# Fitting a helical minibinder to an Rrf2 family regulator

The binder covers a largely hydrophobic surface on an Rrf2 family transcriptional regulator from Candidatus Wirthbacteria. Here the target's N-terminal segment and first helix meet a central helix and the helices near its C-terminus, with loops and charged side chains around the edge.

Target sequence: MKLTTEEGYALRAMVFLAKQTEEDHAFSLTEIAKVEKLPLHFLEQIFIKLRRQELVISLRGALGGYRLSRPAELISAFDVMQAVGDTVSLLDCNRDFCPQGDCSMSPFLLKLQHTITTTLQGTSLHALANPTL

The starting design is a 64-residue minibinder that reaches this surface with its second and third helices.

Starting sequence: SWAALRSLSPPQLAVAGWAALKALRELMEENNGDDGDDGDDSLEELIERAVDRALEFVRFVFGN

Co-folded model of the target and the binder:
């Protein structure tokens, strides 16, 4: 299984939209695919999930397309990953490394997972779009 | 490599951390699912491979 195809494509597309927040302009998936050099068919599947989770809104009409549903400061990288990926529980003591019971590494790995998840929840698309000065 | 980690911004490091954790889960499943890997599974080796996969992900997402 590839680590990242939908998640990587989703994050690239959302960061692109985050860079455009000063204009209230919607972007078609064709436009996003061309600029970011991403496969259109993956973007179609990904944006269904992103819209379902209300991270983007679709606009209809001749100048239709997608834009962020709210300011980029209010959308986290975790929100994007969760919307398109299987990210709620990355490690499970009962199946992933200790199927038979006791495992001395399980508390460490669970704490690590919690720390990383919390940090990603605090990492906005705005921060990713504007690597700091 | 470790030098590549130093070049990442704090938000990019957060993404790398998530990708590394997911890669580590996948590597642990591979390590436990088949055989002959009880003895060769230093956690350090799995972590190094997970970091390498996470750096590939970050390069893909951020254009490096």
């Amino acid at each position: 299984m590839k680590l990242t195809t939908e998640e990587g494509y989703a994050l690239r597309a959302m960061v692109f939209l985050a860079k455009q927040t000063e204009e209230d302009h919607a972007f078609s998936l064709t436009e996003i695919a061309k600029v970011e050099k991403l496969p259109l068919h993956f973007l179609e599947q990904i944006f269904i999930k992103l819209r379902r989770q209300e991270l983007v809104i679709s606009l209809r009409g001749a100048l239709g397309g997608y834009r962020l549903s709210r300011p980029a400061e209010l959308i986290s990288a975790f929100d994007v990953m969760q919307a398109v990926g299987d990210t709620v529980s990355l490690l499970d003591c009962n199946r992933d490394f200790c199927p038979q019971g006791d495992c001395s590494m399980s508390p460490f790995l669970l704490k690590l997972q919690h720390t990383i998840t919390t940090t990603l929840q605090g990492t906005s698309l705005h921060a990713l779009a504007n690597p700091t000065l | 490599s470790w030098a590549a980690l130093r070049s990442l911004s704090p938000p990019q490091l957060a993404v790398a951390g998530w990708a590394a954790l997911k890669a580590l889960r996948e590597l642990m499943e591979e390590n436990n699912g088949d055989d002959g890997d009880d003895g060769d599974d230093s956690l350090e080796e799995l972590i190094e491979r997970a970091v390498d996969r996470a750096l590939e992900f970050v390069r893909f997402v951020f254009g490096n």

All structures and binding outcomes here are computed predictions, and none comes from an experiment. Each variant is made from the best design so far and compared with it. Target residues are always labelled as such, and all others belong to the binder.

## The flanks of helices 2 and 3

The first variant is A19G/R25N, both in helix 2. A19 rests on target L3, and R25 lies against target L90 and L91. The pair is predicted to destabilize the complex and is dropped. G19 hardly reaches target L3, N25 keeps only target L90, and farther along the helix A14 and V15 lose target T123 and L128. Shorter side chains and weaker helix propensity may both contribute.

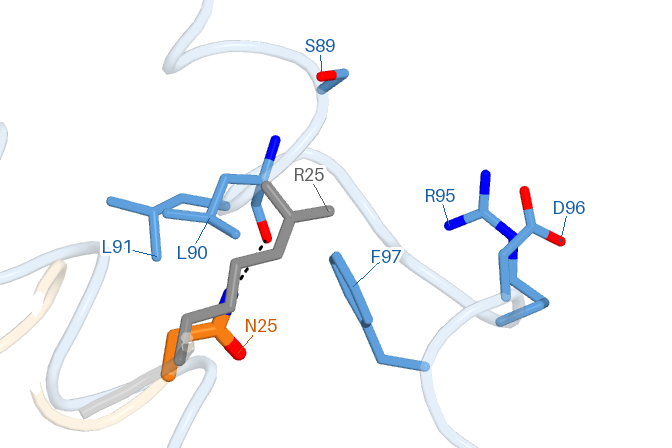
R25N near target L90 and L91, with the old side chain in gray, the new one in orange and target residues in blue. Here and below, any dashes link polar atoms that lie close in one sampled model; some don't hold up in repeat predictions, and the text doesn't count them.

A23Y/V61L enlarges a residue on each helix. A23 only grazes target L3, while V61 sits against target G8, L11 and R12. This variant is also predicted to destabilize the complex. Y23 gains a hydrogen bond to target T4 and L61 keeps the same neighbors, but contacts shift around P11 and A14, and V15 loses target L11. The added bulk may nudge helix 2 out of place.

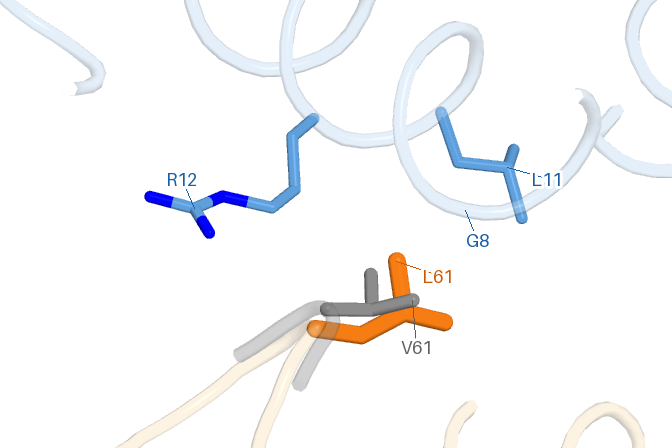
V61L beside target G8, L11 and R12.

E29Q/N32D moves a negative charge along the far end of helix 2. E29 has no lasting target contact, and N32 just brushes target D96 and F97. Predicted stability is about the same, so the starting design stays. Q29 remains free and D32 only skims target Q100, although R25 gains a hydrogen bond to the backbone of target S89. Both changed side chains are probably too peripheral to matter much.

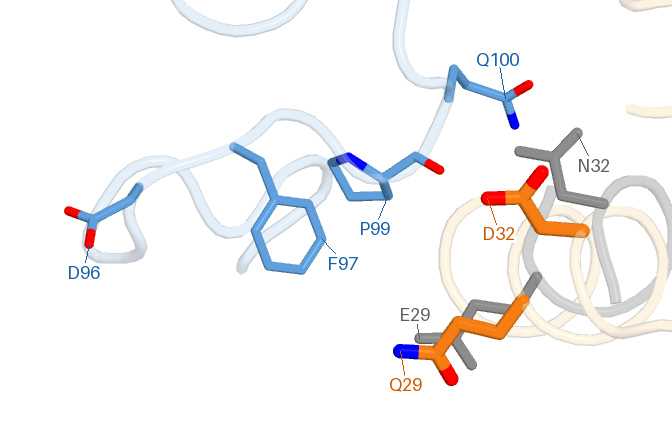
N32D and E29Q, shown with target D96, F97, P99 and Q100.

## The central pocket and its rim

G17A/W18Y alters the middle of helix 2. G17 makes little contact with target I116, and W18 lies against target E7, M81, T87 and L120. Together the changes are predicted to stabilize the complex, and both are carried forward. A17 now presses on target I116, while Y18 settles among target F78, M81, L90, I116 and L120. V15 also gains target L120. The smaller ring may fit this hydrophobic pocket better, and alanine may add packing while steadying the helix, but their shares cannot be separated.

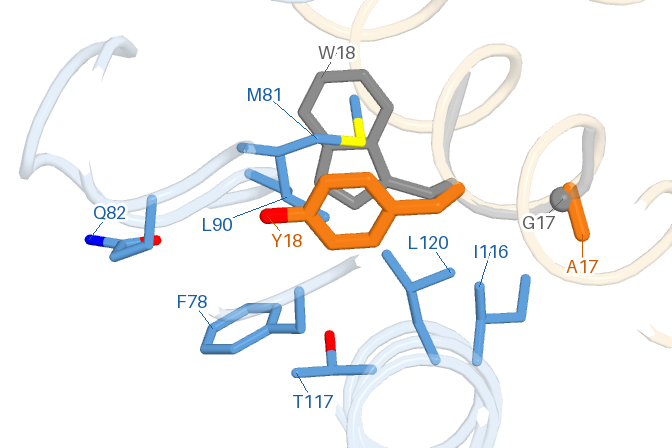
W18Y and G17A among target F78, M81, L90, I116 and L120.

At the end of helix 3, F62M replaces a ring that leans on target L128. The change is predicted to stabilize the complex and joins the best design so far. M62 touches the same leucine, while R25 and E26 lose some packing, so the contacts do not explain the gain. A flexible methionine may simply follow the leucine's surface more easily than a rigid ring does.

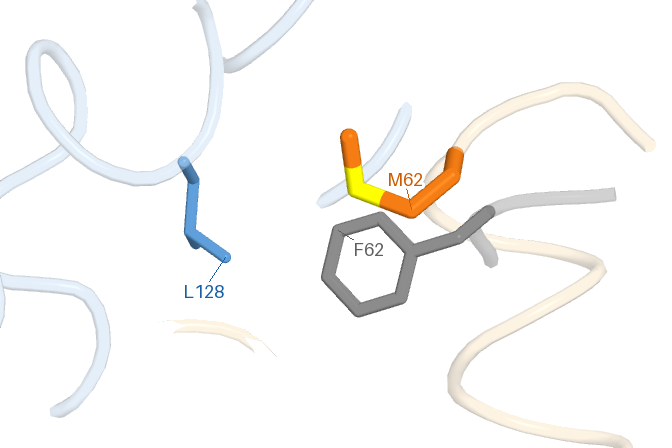
F62M next to target L128.

R25H/N32R returns to helix 2. In the best design so far, R25 lies on target S89 and L90 and hydrogen-bonds to that serine's backbone, while N32 has no steady partner. The variant is predicted to stabilize the complex, and both changes are kept. H25 turns to target M1, packing against it and hydrogen-bonding to its backbone. K22 gains target M1 and K2, and E26 also meets target K2. Closer engagement of the target's N-terminus is one possible reason, though R32, which makes no steady contact, could contribute through charge or helix propensity.

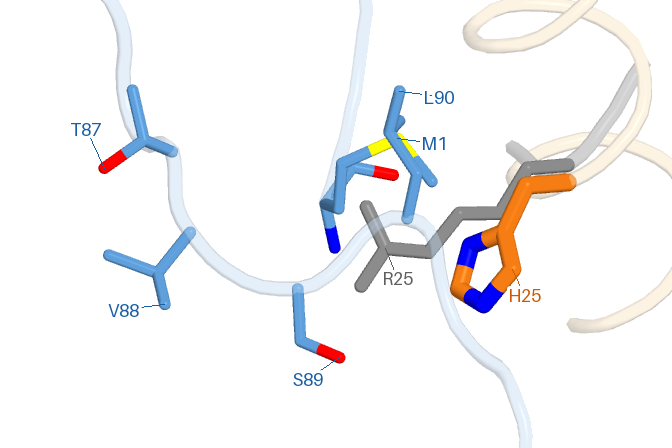
R25H with target M1, S89 and L90.

Y18K/H25R introduces two basic side chains. Y18 fills the pocket of target F78, M81, L90, I116, T117 and L120, and H25 holds target M1. The prediction is a destabilized complex. K18 forms a salt bridge with target E7 but gives up target F78 and T117, while R25 moves to target L91 and pairs with target D96. A14, V15 and A19 each lose packing too. The new salt bridges apparently do not make up for what the two rings provide.

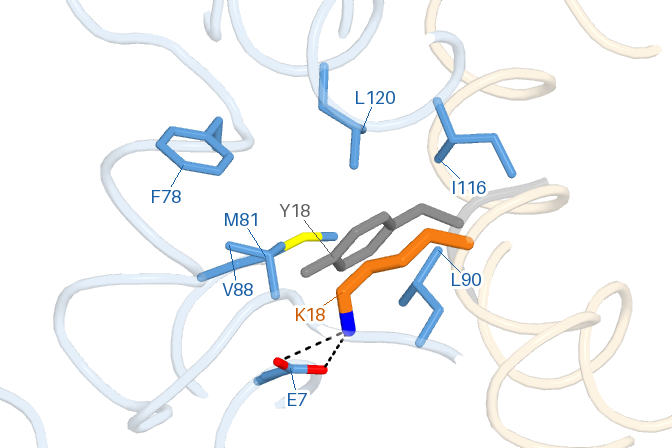
Y18K amid target E7, F78, M81, I116 and L120.

K22L/H25M makes the same face more hydrophobic. K22 runs along target M1, K2 and L3 and forms a salt bridge with target E7, and H25 bonds to the backbone of target M1. These changes are predicted to destabilize the complex. L22 touches target M1, L3 and L90, and M25 shifts to target L90 and L91. Both polar interactions disappear, and leaving target E7 without its lysine partner is a plausible cost.

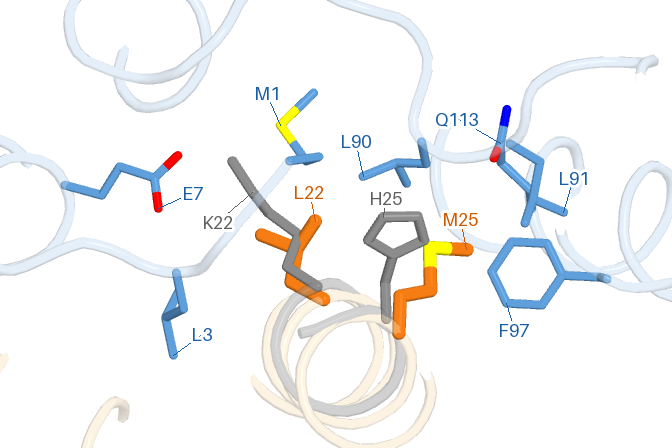
K22L and H25M near target M1, L3, E7, L90 and L91.

## Helix 3 and the target's first helix

G63W puts a large ring in the loop after helix 3, where G63 scarcely meets target R12. It is predicted to destabilize the complex. W63 does lie against target R12, and V61 gains target G8, so the contacts offer no clear cause. Glycine may allow a backbone shape at the helix end that tryptophan resists.

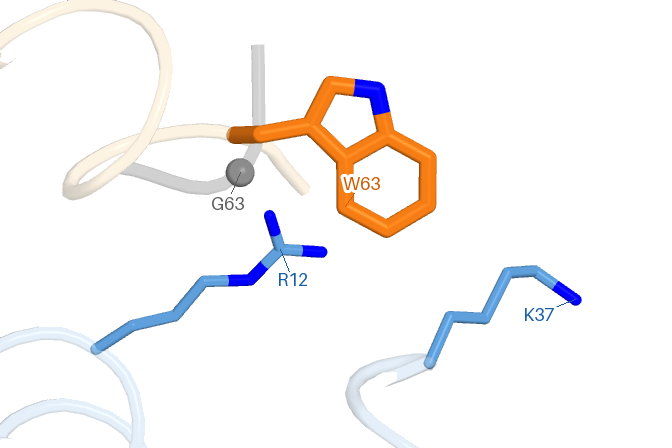
G63W with target R12 and K37.

Next comes E26K/F60W. E26 rests against target K2. F60 covers target G8, Y9, R12 and L38, and its backbone hydrogen-bonds to that arginine. The pair is predicted to destabilize the complex greatly. W60 keeps the same partners, but K26 nearly leaves target K2, K22 loses target M1 and K2, and H25 swings from target M1 to target L90. Placing a positive charge beside the target's lysine may drive its N-terminal segment away.

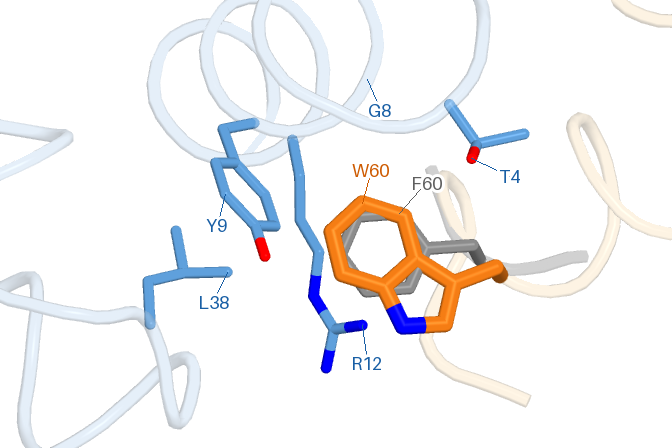
F60W near target T4, G8, Y9, R12 and L38.

F60W alone replaces the same ring over target G8, Y9, R12 and L38, with E26 left in place. It too is predicted to destabilize the complex, though less severely. W60 retains those contacts, and R32 even gains a hydrogen bond to the backbone of target D96, so no lost contact accounts for the result. The larger ring may fit less comfortably. Comparing the two variants suggests that E26K adds a cost of its own, at least alongside W60.

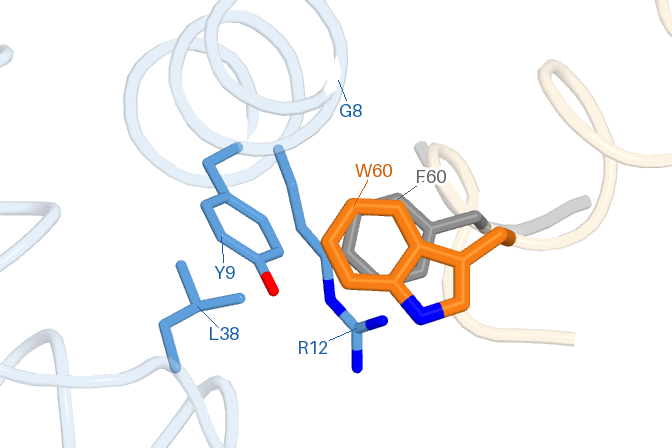
F60W against target G8, Y9, R12 and L38.

P11H/F57H places histidine at two hydrophobic sites. P11, early in helix 2, sits on target A127 and L128, and F57 nestles among target L3, E7, G8, L11 and M81. A large destabilization of the complex is predicted. The binder can no longer be placed reliably, so there are no new contacts to interpret. Burying polar rings is probably costly, and either change could be responsible.

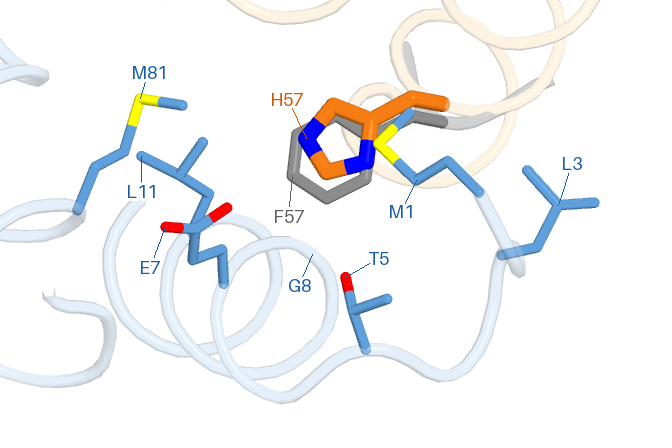
F57H, shown with target L3, E7, G8, L11 and M81.

F57L keeps a hydrophobic side chain but removes the ring that spans target L3, E7, G8, L11 and M81. This change is predicted to destabilize the complex. L57 packs only against target T4, K22 and H25 lose target M1, and E29 ends up near the like charge of target D96. Leucine seems to lack the reach and flat face needed here, with effects that spread to helix 2.

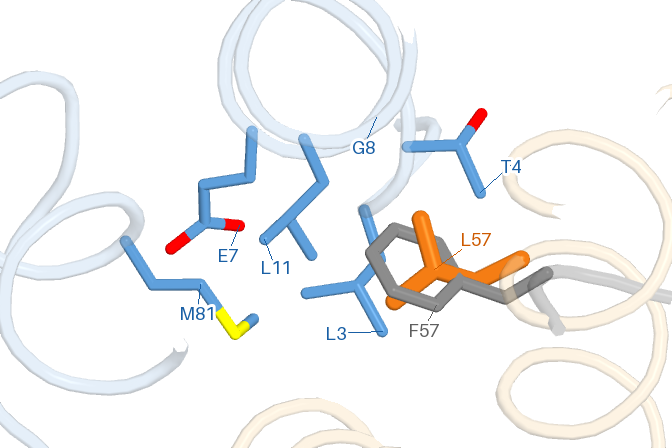
F57L near target L3, T4, E7, L11 and M81.

## The inner face of helix 2

Y18F removes the hydroxyl from the ring held by target F78, M81, L90, I116, T117 and L120. The complex is predicted to be about equally stable, and Y18 stays. F18 keeps every neighbor except target L90, which suggests that the ring does most of the work and the hydroxyl little.

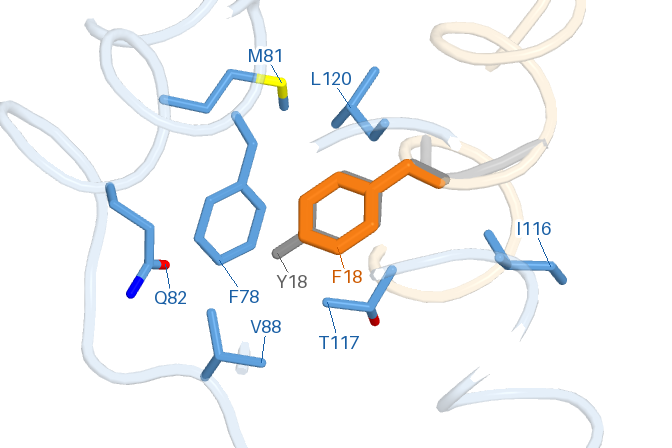
Y18F among target F78, M81, I116, T117 and L120.

H25R/M62F restores two starting residues, where H25 holds target M1 and M62 touches target L128. The reversal is predicted to destabilize the complex. R25 returns to target S89 and L90, F62 stays on target L128, K22 and E26 lose target K2, and F60 loses target L38. Since methionine is already favored over phenylalanine at 62, the cost of arginine itself remains uncertain.

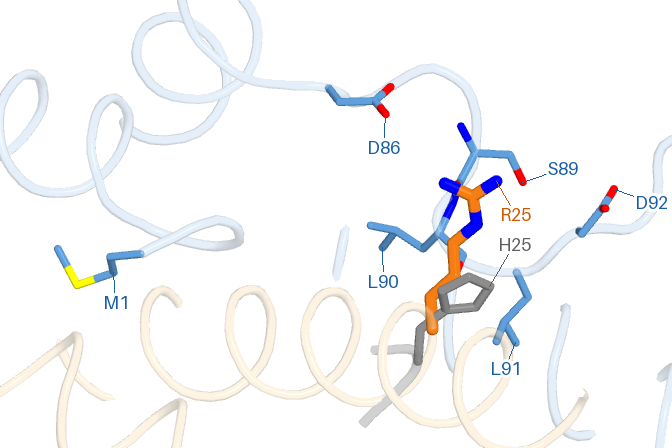
H25R with target M1, S89, L90 and L91.

H25Y exchanges the ring that packs and hydrogen-bonds with target M1 for a larger one. Predicted stability is essentially unchanged, and H25 is retained. Y25 lies on target L90 instead. The bond to target M1 therefore appears replaceable, perhaps because an aromatic ring finds useful packing on either side.

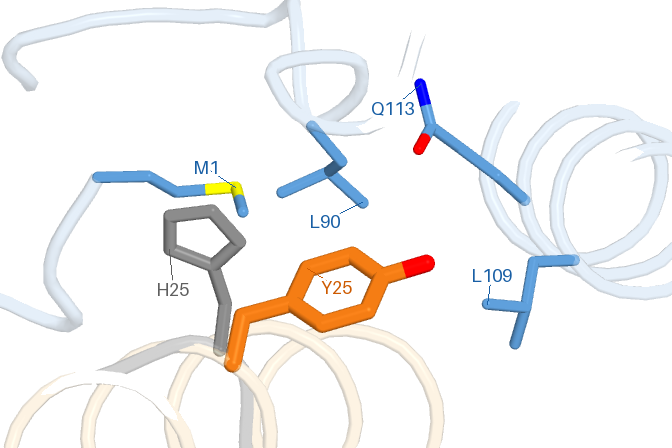
H25Y near target M1, L90, L109 and Q113.

## The whole interface

The best design overall carries G17A/W18Y/R25H/N32R/F62M. It is predicted to form a far more stable complex than the starting design, and its interface is modelled with confidence.

Final sequence: SWAALRSLSPPQLAVAAYAALKALHELMEENRGDDGDDGDDSLEELIERAVDRALEFVRFVMGN

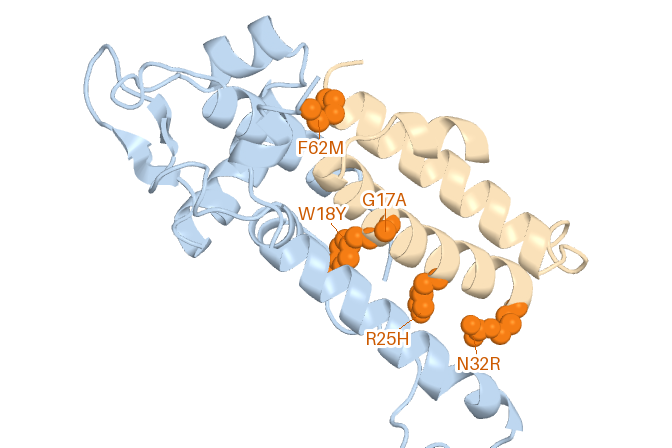
The final complex, with the target in pale blue, the binder in pale orange and side chains that differ from the start as orange spheres.

The predictions favor a hydrophobic interface built around single aromatic rings. Tyrosine or phenylalanine at 18 fills the pocket of target F78, M81, I116 and L120, and phenylalanines at 57 and 60 cover the target's first helix. Compact residues at 11, 14, 15, 17, 19 and 61 supply the surrounding packing, though none is changed alone. Against target L128, methionine at 62 is preferred to phenylalanine.

At the target's N-terminus, the favored designs keep K22 paired with target E7 and E26 beside target K2, with histidine or tyrosine at 25. The predictions argue against tryptophan at 60 or 63 and leucine at 57. From paired changes, they also caution against lysine at 18 or 26, leucine at 22 and histidine at 11 or 57. Overall, they favor side chains that match the shape and polarity of their site over added bulk or salt bridges gained at the expense of packing.